# Nanobody changes at the surface of a DUF3617 protein

The binder covers a face of β-strands, a short helical stretch and adjoining loops on a DUF3617 domain-containing protein from Ectothiorhodospira. This surface mixes nonpolar side chains with serines, threonines and many acidic residues. Every structure and binding effect described here is a computational prediction, not a measurement.

Target sequence: MQIFRPMAIAAFTLMMPLSSLADQPNLQPGEWEFTSISSTMGHEAPEEDAHTERGCITENDIAEGARFLIADQGCEITDMESTPANLAYSMICEEDGDVVEMRATFEFMSDSLTGRITSYLDTSIGKIPMHTEVKGQRLGECD

Starting nanobody (VHH): DVQLVESGGGLVQPGGSLRLSCAASESIDWRTIFAWYRQGPGEQRELVAVIGSSGVLNYADSVKGRFTISRDNAKNMVYLLMSNLRPEDTAVYYCNRIGRGPWGQGTQVTVSS

Structure prediction before any mutation:
Amino acid sequence: MQIFRPMAIAAFTLMMPLSSLADQPNLQPGEWEFTSISSTMGHEAPEEDAHTERGCITENDIAEGARFLIADQGCEITDMESTPANLAYSMICEEDGDVVEMRATFEFMSDSLTGRITSYLDTSIGKIPMHTEVKGQRLGECD
Amino acid sequence: DVQLVESGGGLVQPGGSLRLSCAASESIDWRTIFAWYRQGPGEQRELVAVIGSSGVLNYADSVKGRFTISRDNAKNMVYLLMSNLRPEDTAVYYCNRIGRGPWGQGTQVTVSS
Repeated sequence: MQIFRPMAIAAFTLMMPLSSLADQPNLQPGEWEFTSISSTMGHEAPEEDAHTERGCITENDIAEGARFLIADQGCEITDMESTPANLAYSMICEEDGDVVEMRATFEFMSDSLTGRITSYLDTSIGKIPMHTEVKGQRLGECD
Repeated sequence: DVQLVESGGGLVQPGGSLRLSCAASESIDWRTIFAWYRQGPGEQRELVAVIGSSGVLNYADSVKGRFTISRDNAKNMVYLLMSNLRPEDTAVYYCNRIGRGPWGQGTQVTVSS
């Protein structure tokens, strides 16, 4: 008894929308440099106080969406929206009566990105609003 | 997950100084907010100092002007420089990402004459 597989399954798969591709950030893989400047109470820090880090963004990182831009505070993501042009997310941590709330937005421009992170700390030593500006620039290919 | 190990505690006379260190097991990134806490005998753990990506965010009133929190992301280190120590500063000191558990073993600071 021979079993033939119908062609219709393969054709049905090809007609599915590409919604998963719409979630991938418009960023090129490669070596990236990120510069951040934080301030409290609306004051900006001087440019020489900027913090700069480098890292490799791989094709796999891109395929998994913009997860590598989520802060490594290890907190609960309370909402998230991702498009090829943008990422927005909210995050909350709570331990020992200290609460950290974060809201981040990023814009993607293929070989560059910008981001804004607003944090609110509600702690035993004060309520601290903080604002962080982030700029990312692709430097080339990873080694 | 990042593990944080405290060191640098000891016995010191009132008015003395100590520098505590907090070693991270992985690279510290610009997005992480670190804090020092302390727990005195029979007391609840209390927040002492908080540092963000580009600078200090706040100190507890009891330590302002005497303690300095700093970070060195290239060395995966967070520090607490304690000056003009008082007997009430006696505690086990812990570092962590603010709003996070679990806690390390901490480092004991004892200030007594």

Numbering runs sequentially along each chain, without an antibody scheme. Each design is built from and compared with the baseline, the best design so far.

## Design 1: isoleucine 28 to leucine, aspartate 29 to glutamate, threonine 32 to glutamine, tyrosine 59 to proline

The binder's CDR1 residues Ile28, Asp29 and Thr32 lie loosely along target Glu53, Asp72 and Gln73, while Tyr59 in CDR2 grazes target Ile125. When you put these changes into the binder, predicted affinity falls sharply. No reliable complex emerges, so contacts cannot single out a cause. The starting design remains the baseline.

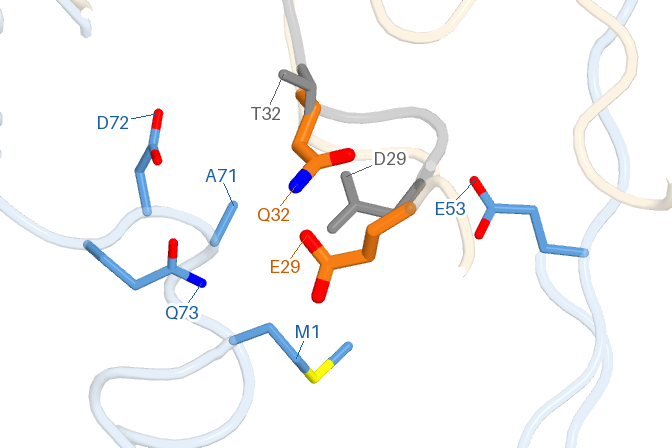
Aspartate 29 to glutamate and threonine 32 to glutamine, with old side chains gray, new ones orange, and target residues including Glu53, Asp72 and Gln73 blue. Throughout, dashed lines are the polar contacts of just the one model drawn; some don't hold up in repeat predictions, and the text doesn't count them.

## Design 2: glycine 99 to histidine

Binder Gly99, in CDR3, skims target Cys93, Glu94, Glu95 and Asp98. If the binder takes on histidine here, its engagement is expected to be severely impaired. Its position on the target becomes uncertain. The ring may not fit, or the loop may need a backbone shape that favors glycine.

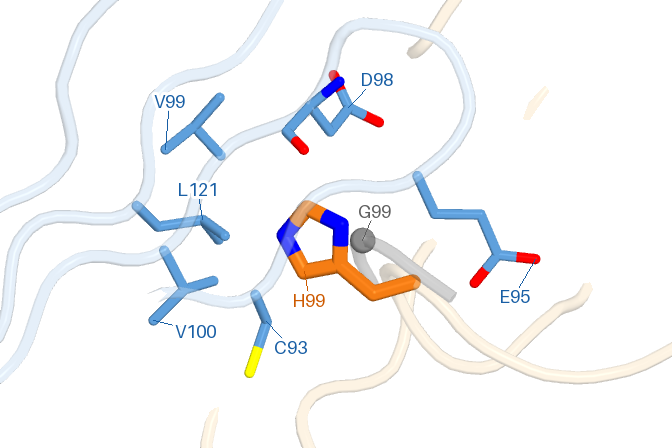
Glycine 99 to histidine, beside target Cys93, Glu95, Asp98 and Val100.

## Design 3: arginine 31 to lysine, leucine 57 to isoleucine, asparagine 58 to phenylalanine, isoleucine 98 to methionine

Binder Arg31, in CDR1, hydrogen-bonds to the backbone of target Phe68 and Ile70. In CDR2, Leu57 rests on target Ile128 and Met130, and Asn58 bonds to the target's Ile125 backbone. Ile98, in CDR3, lies against target Val100 and Leu121. With these changes on the binder, predicted binding is up, and this becomes the baseline.

Lys31 keeps the Phe68 bond and lies along target Leu69, Ile70, Ala71 and Ile117. Phe58 covers target Thr40, Ile128 and Met130 as Ile57 lets go. Met98 retains a backbone bond to target Gln73 and meets target Asp98, Val100 and Thr123. Broader nonpolar contact may outweigh the lost hydrogen bonds, though no change can be credited alone.

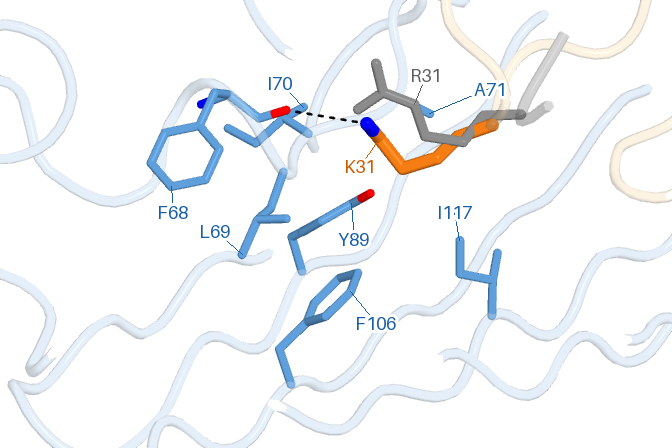
Arginine 31 to lysine, among target Phe68, Leu69, Ile70, Ala71 and Ile117.

## Design 4: arginine 100 to glutamine

Binder Arg100, in CDR3, leans on target Gly74. When you put glutamine in its place, computed affinity falls. Gln100 adds hydrogen bonds to the backbone of target Gln73 and Gly74, but binder Ser53 loses its bond to target Thr132 amid other shifts. Positive charge may be worth more on this acidic surface than the added bonds. Arginine stays.

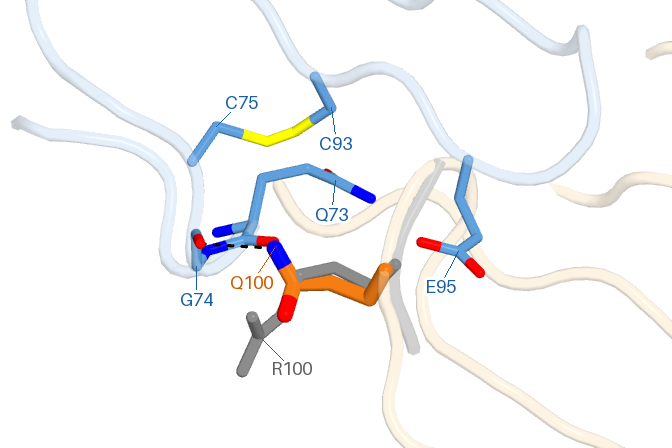
Arginine 100 to glutamine, near target Gln73, Gly74 and Glu95.

## Design 5: isoleucine 28 to leucine, glycine 55 to asparagine, valine 56 to tryptophan, glycine 99 to lysine

Binder Ile28 has no lasting contact, Gly55 brushes target His51, and Gly99 skims the target strand around Glu94. Val56, in CDR2, sits on target Ser38, Thr40 and Met130. If the binder takes on this set, its engagement is predicted to be impaired.

Asn55 bonds to target Asp49 and His51, Trp56 reaches target Leu121, and Lys99 meets target Gly74 and Cys75. However, binder Asp29 and Thr32 lose their bonds to the target's Asp72 backbone, and binder Glu26 brings a like charge near that aspartate. These costs may exceed the gains, and the baseline stands.

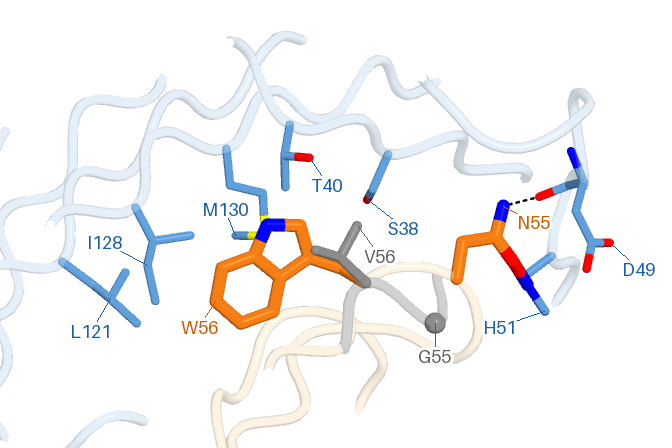
Valine 56 to tryptophan and glycine 55 to asparagine, with target Ser38, Asp49, His51, Leu121 and Met130.

## Design 6: serine 27 to threonine, glycine 52 to glutamine, serine 54 to asparagine, glycine 99 to asparagine

In the binder's CDR2, Gly52 grazes target Met130 and Ser54 contacts target Ser38 and His51. Binder Ser27 and Gly99 touch little or nothing. With these changes, modelled binding is far below the baseline. No dependable pose remains to explain why, although replacing two glycines could crowd the interface.

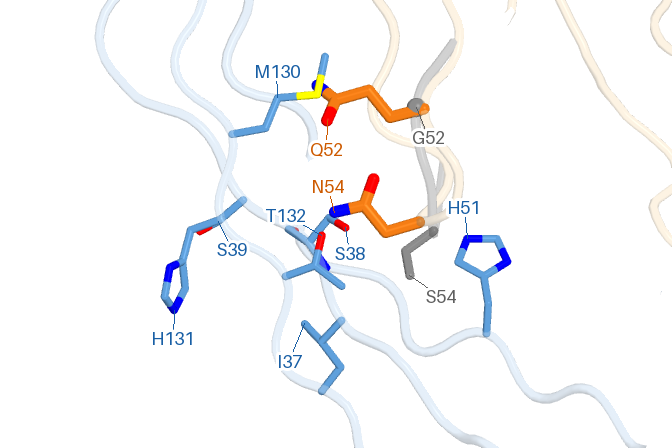
Serine 54 to asparagine and glycine 52 to glutamine, laid onto the baseline pose near target Ser38, His51 and Met130.

## Design 7: serine 53 to methionine

Binder Ser53, in CDR2, hydrogen-bonds to target Ser38 and Thr132. When you put methionine here, predicted affinity rises, and the change is carried into the baseline.

Met53 keeps the backbone bond to Ser38 and trades the hydroxyl's bonds for packing against target Ile117 and Thr132. Its long, flexible side chain probably buries nonpolar surface that serine cannot reach.

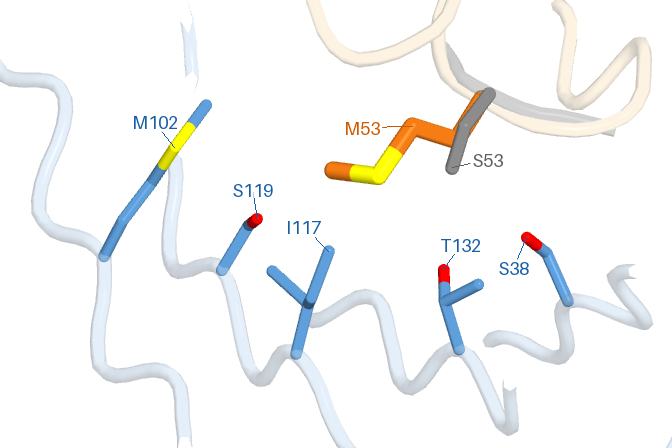
Serine 53 to methionine, with target Ser38, Ile117 and Thr132.

## Design 8: lysine 31 to arginine, threonine 32 to asparagine, methionine 53 to leucine, valine 56 to isoleucine

Binder Lys31 and Met53 both touch target Ile117, Thr32 holds target Asp72, and Val56 rests on target Ser38 and Met130. If the binder takes on these conservative changes, its engagement is expected to be greatly impaired.

Arg31 keeps the bond to target Phe68 but gives up packing with Leu69, Ile70 and Ile117. Leu53 loses target Thr132, and binder Asp29 leaves target Asp72 and sits near the like-charged target Glu53. New contacts from Asn32 to target Gln73 and Ile56 to target Ser39 apparently cannot compensate. The set is dropped.

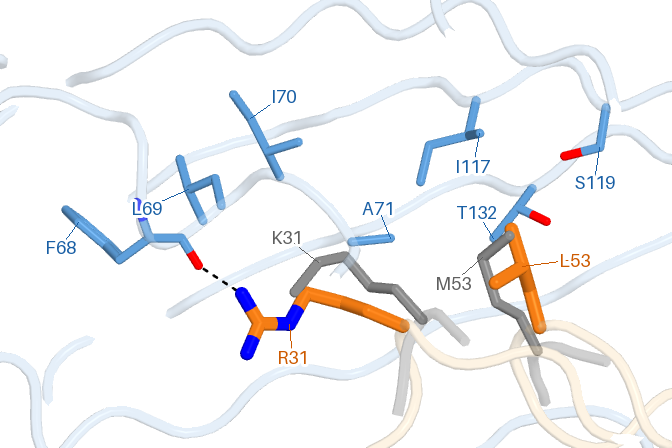
Lysine 31 to arginine and methionine 53 to leucine, with target Phe68, Ala71, Ile117 and Thr132.

## Design 9: glycine 99 to tryptophan

Binder Gly99 sits lightly against target Cys93 through Glu95, Asp98 and Val100. With tryptophan here, computed binding is far down against the baseline. The ring settles on target Asp98 and Val100, but binder Asp29 loses target Asp72 and binder Lys31 loses target Ile117. As with histidine, bulk seems poorly accommodated, perhaps shifting the whole binder.

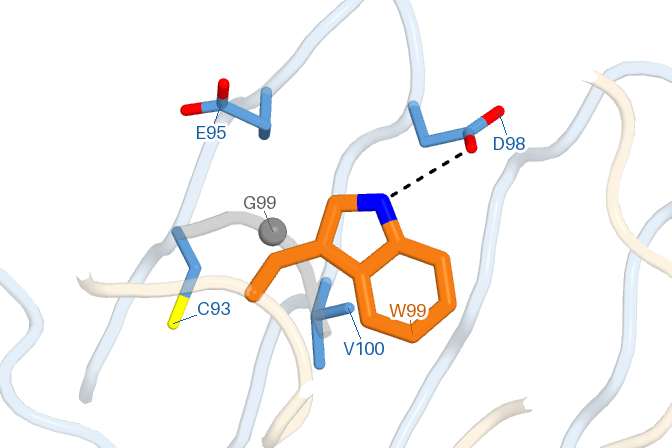
Glycine 99 to tryptophan, beside target Cys93, Glu95, Asp98 and Val100.

## Design 10: aspartate 29 to asparagine, lysine 31 to proline, glycine 52 to serine, serine 54 to alanine

Binder Asp29 and Lys31 bond to the target backbone at Asp72 and Phe68, respectively. Binder Gly52 brushes target Met130, and Ser54 bonds to target Ser36 and Ser38. When you put these changes in, predicted affinity falls steeply. The binder finds no convincing placement. Proline may distort CDR1 and alanine removes a bonding hydroxyl, but the effects cannot be separated.

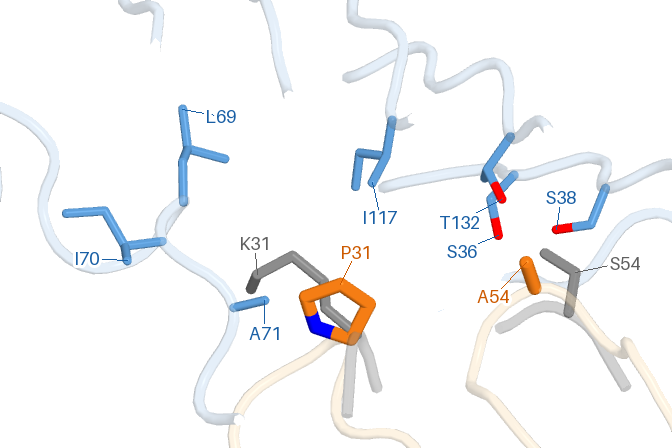
Serine 54 to alanine and lysine 31 to proline, laid onto the baseline pose near target Ser36, Ser38, Ile70 and Ile117.

## Design 11: aspartate 29 to glutamate, valine 56 to tyrosine, glycine 99 to asparagine, arginine 100 to isoleucine

Binder Asp29 and Arg100 hold the target backbone at Asp72 and Gly74, Val56 meets target Ser38 and Met130, and Gly99 makes only glancing contact. If the binder takes on this group, its modelled engagement is badly impaired. The complex is too uncertain to read, though losing Gly99 and Arg100 echoes earlier unfavorable single changes.

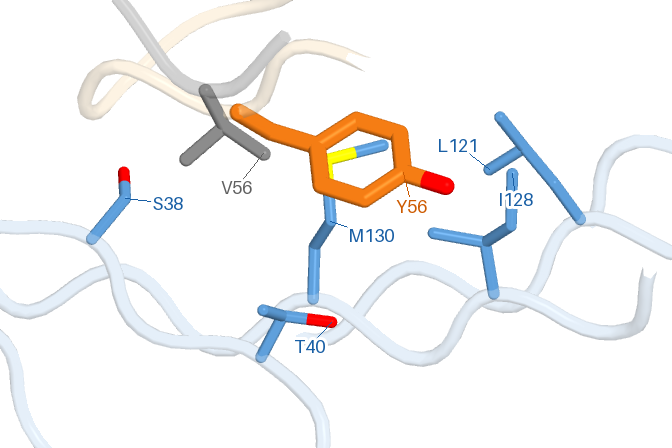
Valine 56 to tyrosine, laid onto the baseline pose near target Ser38, Thr40 and Met130.

## Design 12: isoleucine 33 to aspartate, glycine 52 to serine, arginine 97 to lysine, arginine 100 to glycine

Binder Ile33, in CDR1, presses on target Leu121 and Met130, and Gly52 grazes the latter. In CDR3, Arg97 forms a salt bridge with target Asp72, and Arg100 bonds to target Gly74. With these changes, predicted binding is far below the baseline. No trustworthy pose results. A carboxylate facing nonpolar surface is one plausible cost among several.

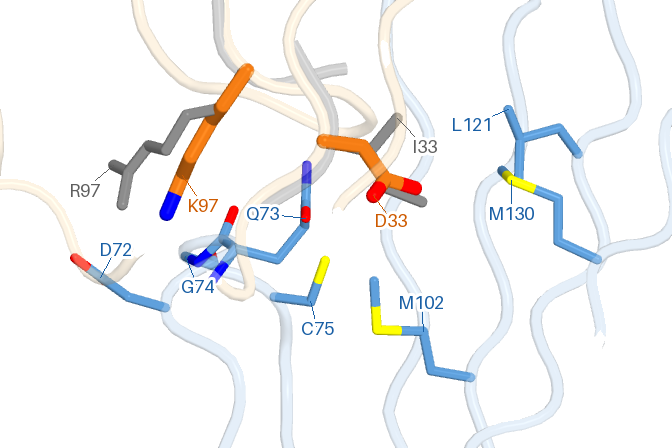
Isoleucine 33 to aspartate and arginine 97 to lysine, laid onto the baseline pose near target Asp72, Leu121 and Met130.

## Design 13: isoleucine 33 to arginine

Besides touching target Leu121 and Met130, binder Ile33 bonds through its backbone to target Gln73. When you put arginine here, computed affinity falls sharply. The binder's placement is unresolved, but a long, charged side chain probably suits this nonpolar patch poorly. Isoleucine stays.

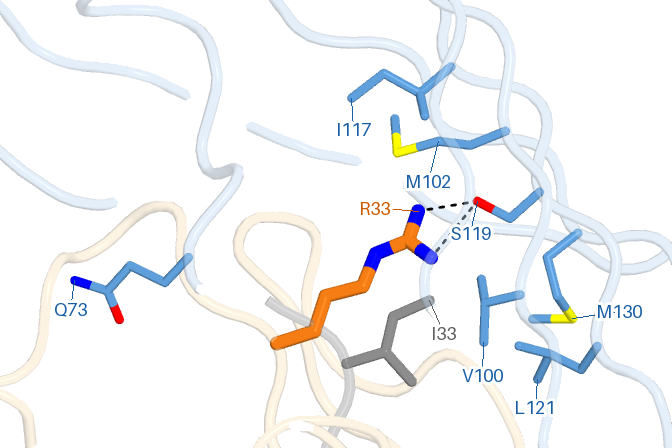
Isoleucine 33 to arginine, among target Gln73, Met102, Leu121 and Met130.

## Design 14: isoleucine 33 to leucine, glycine 52 to tyrosine, methionine 53 to phenylalanine, phenylalanine 58 to leucine

Binder Ile33, Met53 and Phe58 together cover target Ile117, Leu121, Ile128 and Met130, with binder Gly52 close by. If the binder takes on these changes, its engagement is predicted to be strongly impaired.

Tyr52 bonds to target Ser119, and Leu58 touches target Ile125 and Ile128. Yet Leu33 only grazes target Gln73, and Phe53 loses target Ser38 and Thr132. Shape seems to matter as well as nonpolar character. The baseline is unchanged.

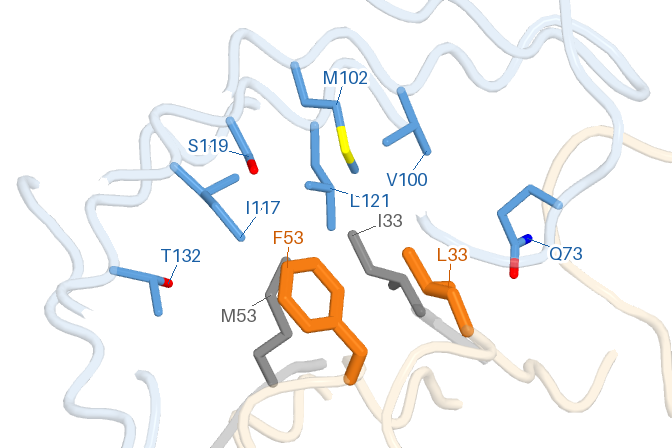
Methionine 53 to phenylalanine and isoleucine 33 to leucine, with target Gln73, Ile117, Leu121 and Thr132.

## Design 15: valine 50 to proline

Binder Val50, in CDR2, just reaches target Leu121. With proline here, expected binding is far down against the baseline. No credible complex forms, and so slight a contact does not explain the loss. Proline lacks a backbone amide hydrogen and may disrupt the nanobody's own strand.

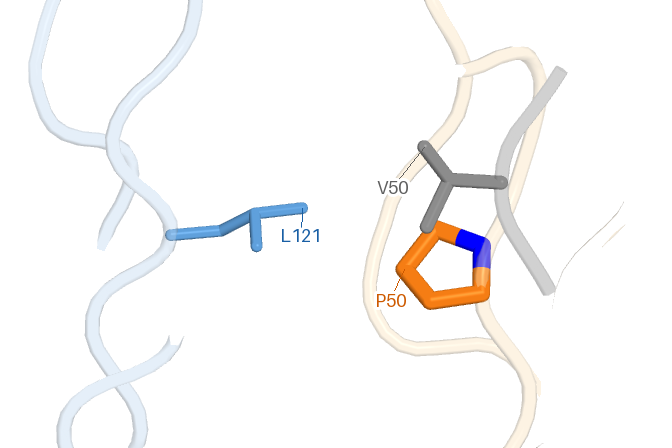
Valine 50 to proline, beside target Leu121.

## What this target wants from a binder

Design 7 is the best overall, with better predicted binding than the start and a moderately confident interface. It carries arginine 31 to lysine, serine 53 to methionine, leucine 57 to isoleucine, asparagine 58 to phenylalanine and isoleucine 98 to methionine.

Final sequence: DVQLVESGGGLVQPGGSLRLSCAASESIDWKTIFAWYRQGPGEQRELVAVIGMSGVIFYADSVKGRFTISRDNAKNMVYLLMSNLRPEDTAVYYCNRMGRGPWGQGTQVTVSS

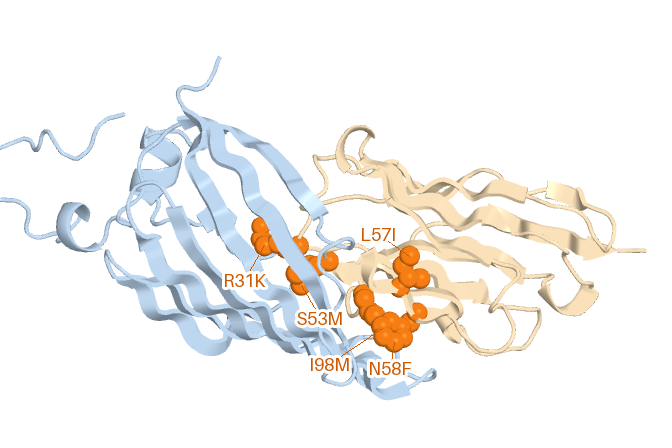
The final complex, with the target pale blue, the binder pale orange and side chains that differ from the start as orange spheres.

The predictions favor well-fitted nonpolar side chains over the target's strands. Single changes support isoleucine at binder position 33 and flexible methionine at 53. Binder Lys31, Phe58 and Met98 also cover nonpolar surface, but are supported only as part of a group.

Around this core, the favored binder holds the target's Asp72 to Gly74 loop with hydrogen bonds from Asp29, Thr32 and Arg100 and a salt bridge from Arg97, while the hydroxyl of its Ser54 faces target serines. Its framework residues Tyr37 and Arg45, never varied, pair with target Asp98 and Asp96.

The predictions disfavor charge at binder position 33, bulk in place of Gly99, proline at 50 and a neutral replacement for Arg100. They also suggest avoiding new contacts that come at the expense of CDR1's hold on target Asp72 and Ile117.